Student: The target is a putative aliphatic sulfonates-binding protein from Pseudomonadota.

Target sequence: MTSASAAAPLAKESQTVLRVGVASRLGQDLWFKASGEDQHLPYTVQWVNFDAAPPAMDALLADSIDTFWGGDTPAVFLAYNQRDAKVVAASEKGLFGALLVAKDSPITTVEQLKGKKIAVYRGSGFHNSLLSILQDHGLSADDVQLSYLAPAEGLAALTQGRVAAWGIWDPNAAIAEKTFGARILATPRTFSLGLQFASQKTLADRGKSQALQDFLLRSYRATAWLRAHPQRWAELQAKEANISPDVARLAASRVGGQFVPIDAGLDKAVQTIADNFYRLGIIDHATDVSPVFDARYTAFLQQRLLEKK

Starting binder: MKMSIDEILKIFIDQVKEGNRKDISPELRKSIRKFAKENPPELEGKSPEQIMAIFQAMYYSDADF

Structure prediction before any mutation:
């Protein structure tokens, strides 16, 4: 009865449902809502909420969702575990993150962290960003005492003086700055990437693969809108995230999400993360990340999004 | 100042429910309550606003991994 059709589906008659995981309470569903990119979709989007990227990845691999946007380190674990999902799109500065010191800390340079405790969430994208910050200042992980803490414990430890610095991303970085007077000591030269993951089953489904192409374009237009309207985005963040207006304004002022093509440069950037995680023992064997990339949408996105930065 | 940790937690939970359609999951709510009831050293000496911010950090523990 069913047959593959070469004809383009009509928007009103489309039965295509794209199940999109949202692993952040300030994620793609809110980007679409804020920008109006959720209007006039020629397919249906079902948003599926997760508390973090790992359960979203599990759902992706179990065929409970079709795609989700997350940080860069899930690509390393995807390659390491040889699972059959793909990275289909990327953005720079997926998450703003910073190395913070307490309000009254005498520390003003990264070099002063030698021999000190630094809190970071193990295996997060900022864990890798921290290594690059240290390297840029002539230090390595061996020159400091890494303390692996979840965000709430890291915030508490910083503000009680139990660690000298804390590596964290927004909105938690902005919370620390506005509510506790924390100071940015350093930011990485290259922020954590934002990556869109899709299942092979989704990519093999013609209707879903076509819907995903339009969805990705809309997602980049949505983040461009957020960067152009930081006050409007801050108002939505404050309402939806239940955070203070000051925190929301600060976080909204440093939104990224600019397009990055899937190319040799992206491959090298993610490969560097995998190599660092192997050296640190986060993964127990060298891992080639190249197989996780699928550049099928890059030319289309590049053509539609090419703008002077 | 004189507000208990339990009162701050109730305010936080009510604010999440009121201002966000993405309600706090039962599992996360239980984790925040357990954290608050254990009265860890992390909460000592902090203002109600600061304790609220720590609960928000648990709520926004979405990792970039």
């Amino acid at each position: 009865m069913t047959s593959a059709s070469a004809a383009a589906p009509l928007a009103k008659e489309s039965q295509t449902v794209l199940r999109v995981g949202v692993a952040s309470r300030l994620g793609q569903d809110l980007w679409f809502k804020a920008s109006g990119e959720d209007q006039h979709l020629p397919y249906t989007v079902q948003w599926v909420n997760f508390d973090a990227a790992p359960p979203a990845m599990d759902a992706l691999l179990a065929d409970s969702i079709d795609t989700f946007w997350g940080g860069d380190t899930p690509a390393v674990f995807l390659a390491y575990n040889q699972r059959d999902a793909k990275v289909v799109a990327a953005s720079e500065k997926g998450l703003f993150g910073a190395l913070l010191v307490a309000k009254d800390s005498p520390i003003t340079t990264v070099e002063q962290l030698k021999g000190k405790k630094i809190a970071v969430y193990r295996g997060s994208g900022f864990h890798n960003s921290l290594l690059s910050i240290l390297q840029d200042h002539g230090l390595s992980a061996d020159d400091v005492q890494l303390s692996y803490l979840a965000p709430a414990e890291g915030l508490a430890a910083l503000t009680q003086g139990r660690v000298a610095a804390w590596g964290i991303w927004d909105p938690n970085a902005a919370i620390a700055e506005k509510t506790f007077g924390a100071r940015i000591l350093a930011t990485p030269r290259t922020f954590s990437l934002g990556l869109q993951f899709a299942s092979q089953k989704t990519l093999a489904d013609r209707g879903k693969s076509q819907a995903l192409q339009d969805f990705l374009l809309r997602s980049y237009r949505a983040t461009a809108w957020l960067r152009a309207h930081p006050q409007r985005w801050a108002e939505l963040q404050a309402k939806e995230a239940n955070i203070s207006p000051d925190v929301a304004r600060l976080a909204a002022s440093r939104v990224g999400g600019q397009f990055v093509p899937i190319d040799a440069g992206l491959d090298k950037a993610v490969q560097t993360i995998a190599d660092n995680f192997y050296r640190l023992g986060i993964i127990d064997h060298a891992t080639d990340v190249s197989p996780v990339f699928d550049a099928r949408y890059t030319a289309f996105l590049q053509q539609r999004l090419l703008e002077k930065k | 100042m004189k507000m208990s940790i339990d009162e701050i937690l109730k305010i936080f939970i009510d604010q999440v429910k009121e201002g966000n359609r993405k309600d706090i999951s039962p599992e996360l709510r239980k984790s925040i309550r357990k954290f608050a009831k254990e009265n860890p050293p992390e909460l000592e000496g902090k203002s109600p606003e600061q304790i609220m911010a720590i609960f928000q950090a648990m709520y926004y523990s979405d990792a970039d991994f």

Tutor: Every structure and binding outcome here is predicted by modeling, not measured.

Student: What happens with N20K, K46V and Q56A in the binder?

Tutor: N20 grazes target K239 and E240, K46 hydrogen-bonds to target T159 and leans on F180, and Q56 skims target N172, I175 and N242. Computed binding goes down sharply. The mutant has no reliable placement, so the cause is unclear. We keep the starting design.

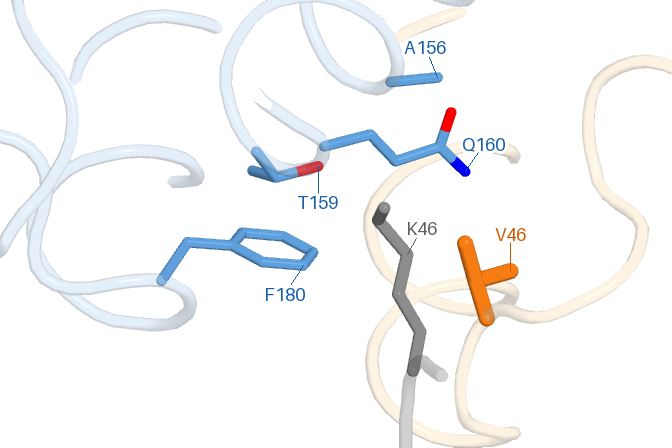
K46V near target T159 and F180, with the old side chain gray, the new one orange and target residues blue. Here and below, any dashes link polar atoms that lie close in one sampled model; some don't hold up in repeat predictions, and the text doesn't count them.

Student: And L28N with I54K?

Tutor: L28 brushes target R25, while I54, in the binder's third helix, rests against target L155 and F180. The pair is predicted to be very harmful and is dropped. Its binding geometry is uncertain. A charge on that greasy patch may be costly, though L28N could contribute.

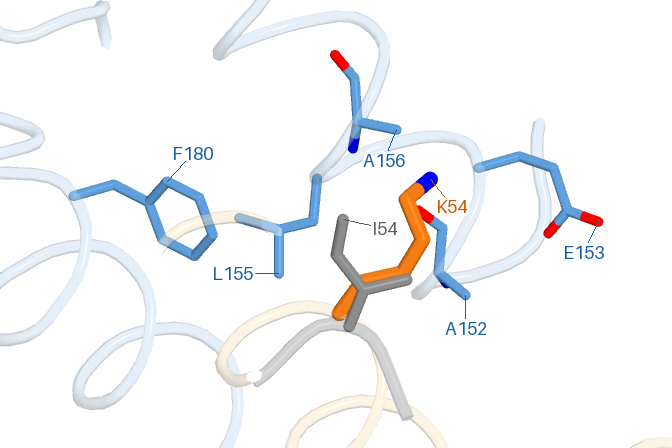
I54K, overlaid on the earlier pose, near target L155 and F180.

Student: What about Q56N and Y60N?

Tutor: Both are in the third helix. Q56 has only its glancing contacts. Y60 lies against target R25, P171, A241 and I243, with hydrogen bonds to N172 and A241. This mutant is predicted to bind far more tightly and becomes the incumbent. N56 hydrogen-bonds to target N242's side chain and backbone, while N60 retains P171 and A241. Short amides may fit this loop better, though the two share the credit.

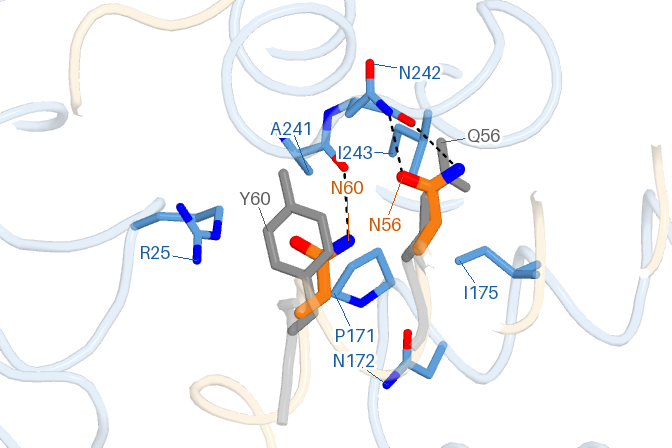
Y60N and Q56N among target P171, A241 and N242.

Student: Next come N20A, E42L and A57V.

Tutor: N20 touches target E240, E42 meets target A156 and forms a salt bridge with R162, and A57 touches target A152, its backbone bonding to N172. Together they are predicted to strengthen binding, so all carry forward. A20 keeps E240, and L42 loses the salt bridge but gains a backbone hydrogen bond to target Q160. V57 additionally reaches target P151, L155 and I175. Filling that nonpolar hollow plausibly helps, but no mutant isolates it.

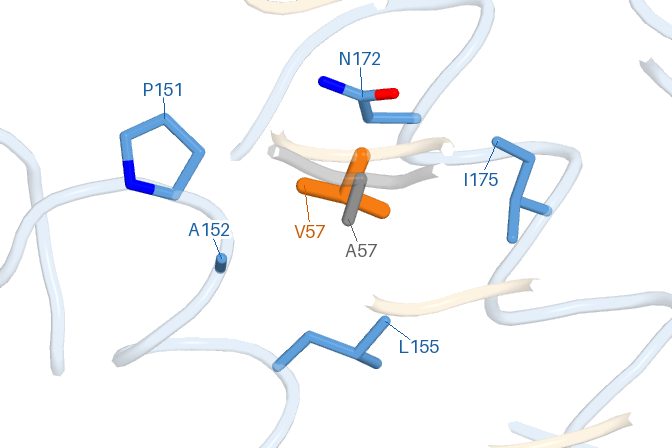
A57V amid target P151, A152, L155, N172 and I175.

Student: How do R21G, K46M and F65N fare?

Tutor: Binder R21 makes salt bridges with target D29 and E240, K46 still meets T159 and F180, and the terminal F65 nestles among target P54, P74 and Y121. The set is predicted to be harmless, with no gain, and the incumbent stays. G21 loses its partners, M46 keeps F180, and N65 touches target W169. The contacts don't explain why those losses cost so little.

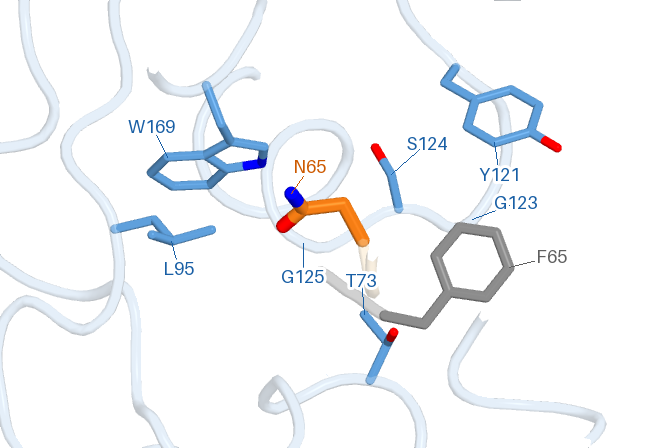
F65N near target Y121, S124 and W169.

Student: What does Q15E do?

Tutor: Q15, in the binder's first helix, just reaches target N242. Computed binding holds steady, so Q15 remains. The glutamate is equally peripheral, probably leaving its charge in water.

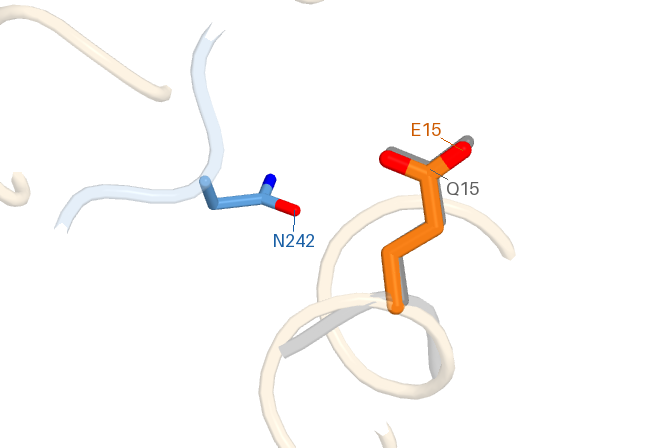
Q15E beside target N242.

Student: And D23P, I24M and Y59F?

Tutor: D23 grazes target R25, and I24 has no lasting partner. Y59 lies against target R25, A241 and N242 and hydrogen-bonds to E240's backbone. Predicted binding is about the same, and none is kept. P23's backbone bonds to R25, which M24 brushes. F59 preserves the ring contacts, suggesting the hydroxyl is dispensable.

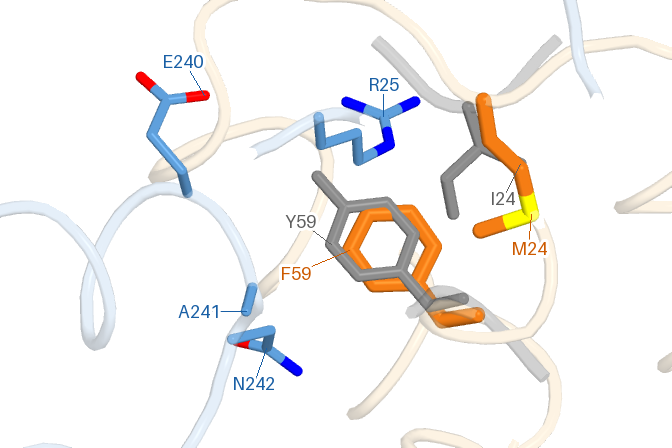
Y59F and I24M near target R25, E240, A241 and N242.

Student: What if A20V is paired with I54F?

Tutor: In the incumbent, A20 touches target E240 and I54 touches target F180. The pair is predicted to leave stability unchanged and is set aside. V20 loses E240, while F54 spreads onto target L155 and A156. That patch seems to tolerate extra nonpolar bulk, unless the mutations offset each other.

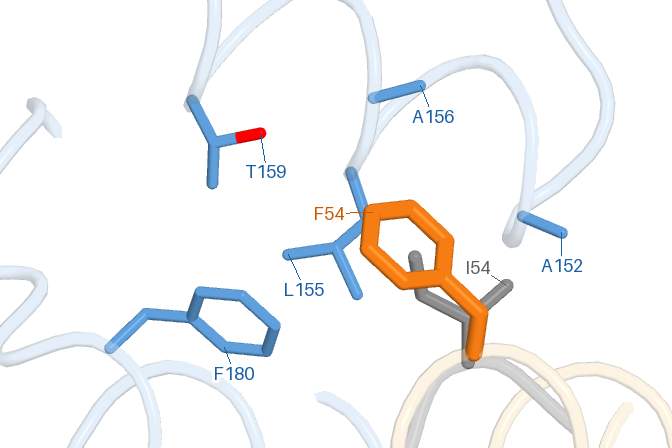
I54F beside target L155, A156 and F180.

Student: How about A20V with L43M and A53V?

Tutor: Besides A20's contact with E240, L43 skims target Q160, and A53 sits against target T179 and F180. These are predicted to destabilize the complex severely, and the incumbent stands. V20 and M43 make no persistent contact. V53 keeps its partners, but binder K46 and I54 lose their packing against F180, and L42 its bond to Q160. Since A20V was tolerated alongside I54F, valine at 53 may be wedging the helix away, though L43M could also matter.

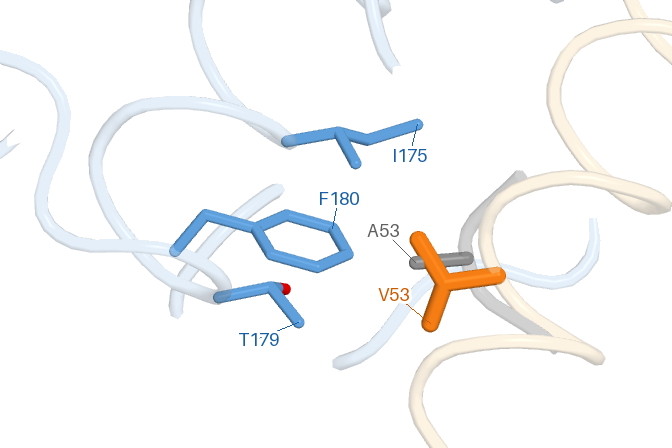
A53V facing target I175, T179 and F180.

Student: What about K22M?

Tutor: K22, in a binder loop, forms a salt bridge with target D29 and a hydrogen bond with N49. The mutation is predicted to be helpful and joins the incumbent. M22 lies against target R25 and N49, and binder G19 gains a backbone bond to target K239. Methionine may suit arginine's nonpolar stem while removing a positive charge near it.

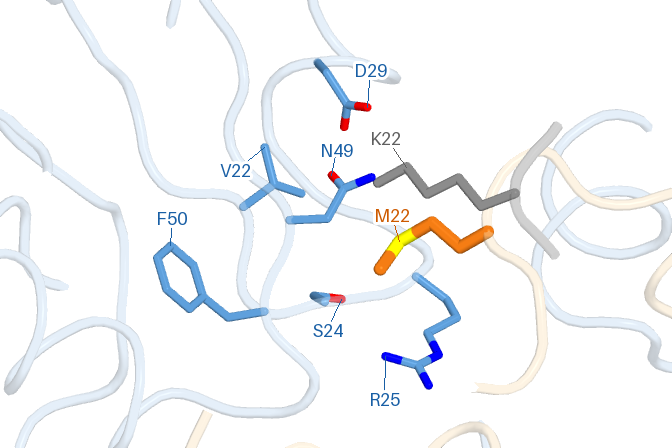
K22M among target R25, D29 and N49.

Student: And M3L?

Tutor: M3, near the binder's N-terminus, is off the interface. Computed binding stays level, so it is not adopted. Leucine likewise finds no partner.

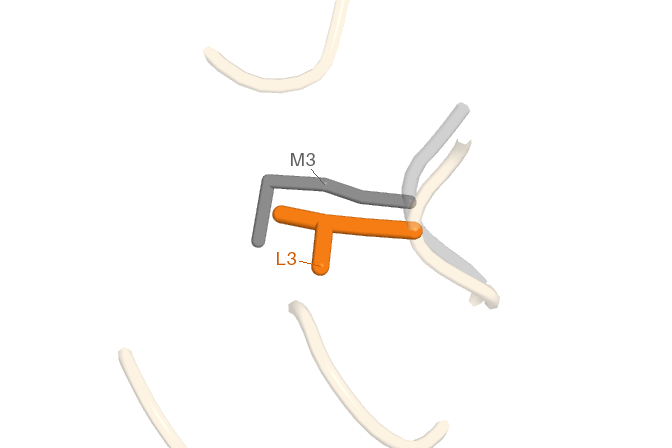
M3L, with no target residue close enough to draw.

Student: What does F65N do alone?

Tutor: F65's only firm contact now is a backbone hydrogen bond with target G71. The swap is predicted to be neutral and is not kept. N65 only brushes nearby target residues, including P54 and Y121, so the ring probably contributes little.

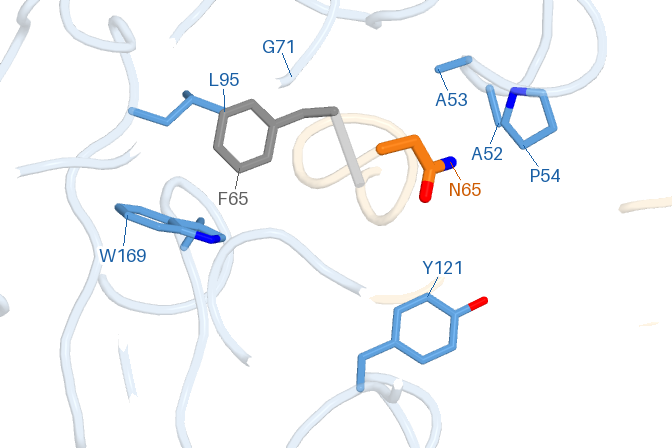
F65N near target P54, G71 and Y121.

Student: And K46M alone?

Tutor: K46 still hydrogen-bonds to target T159 and leans on F180. The mutant is predicted to bind about as tightly, so lysine stays. M46 lies along target A156, T159 and F180, perhaps replacing the hydrogen bond with nonpolar contact.

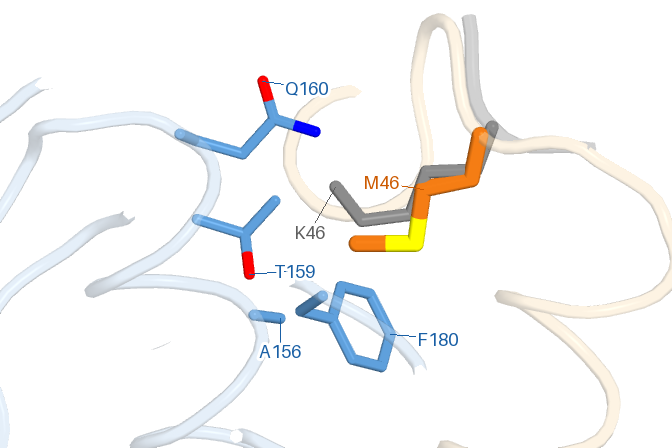
K46M beside target A156, T159 and F180.

Student: What about S4T?

Tutor: Binder S4 has no regular contact with the target. Computed binding is essentially unmoved, and serine remains. Threonine makes no contact either, which likely explains it.

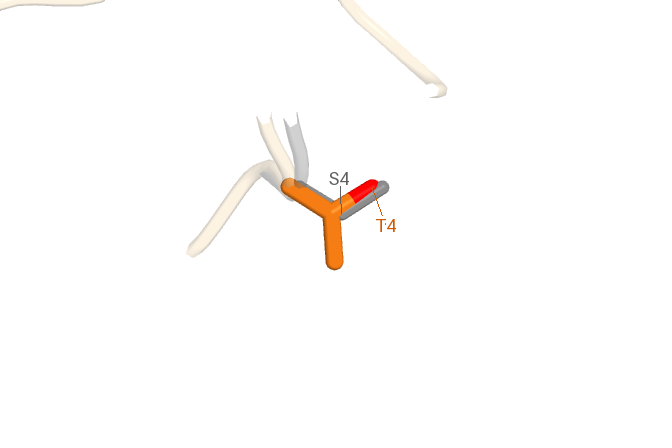
S4T, with no target residue near enough to show.

Student: Which design is best overall?

Tutor: The one carrying N20A, K22M, E42L, Q56N, A57V and Y60N, which is predicted to bind far more tightly than the start.

Final binder: MKMSIDEILKIFIDQVKEGARMDISPELRKSIRKFAKENPPLLEGKSPEQIMAIFNVMYNSDADF

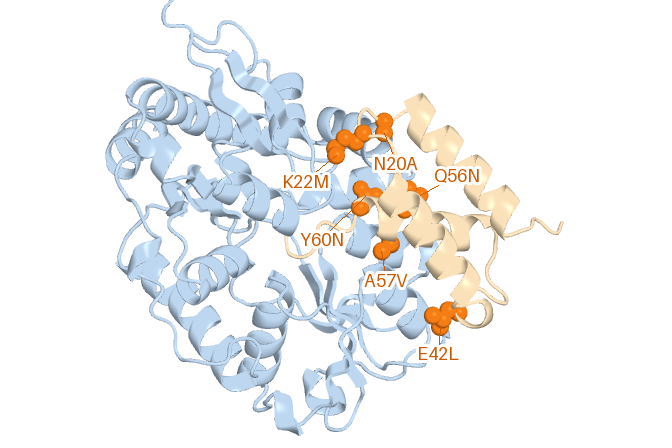
The final complex, with the target pale blue, the binder pale orange and changed side chains as orange spheres.

Student: So what does this target want from a binder?

Tutor: The predictions favor a closely fitted third helix, bearing in mind that most mutations came in groups. It has alanine at 53 and a nonpolar residue at 54 against target F180, valine at 57 toward target P151, A152 and I175, and asparagines at 56 and 60 bonding to target N242 and A241.

In the binder's loops, methionine at 22 beside target R25 and N49 is the one individually isolated gain. Alanine at 20 and leucine at 42 accompany another, and 46 accepts lysine or methionine. Positions 3, 4, 15 and 65 seem indifferent to the swaps tried.

Avoid charge at 54 and extra bulk at 53, and be wary of combining N20K, K46V and Q56A. Each features in a large predicted loss, though none is singled out as the cause.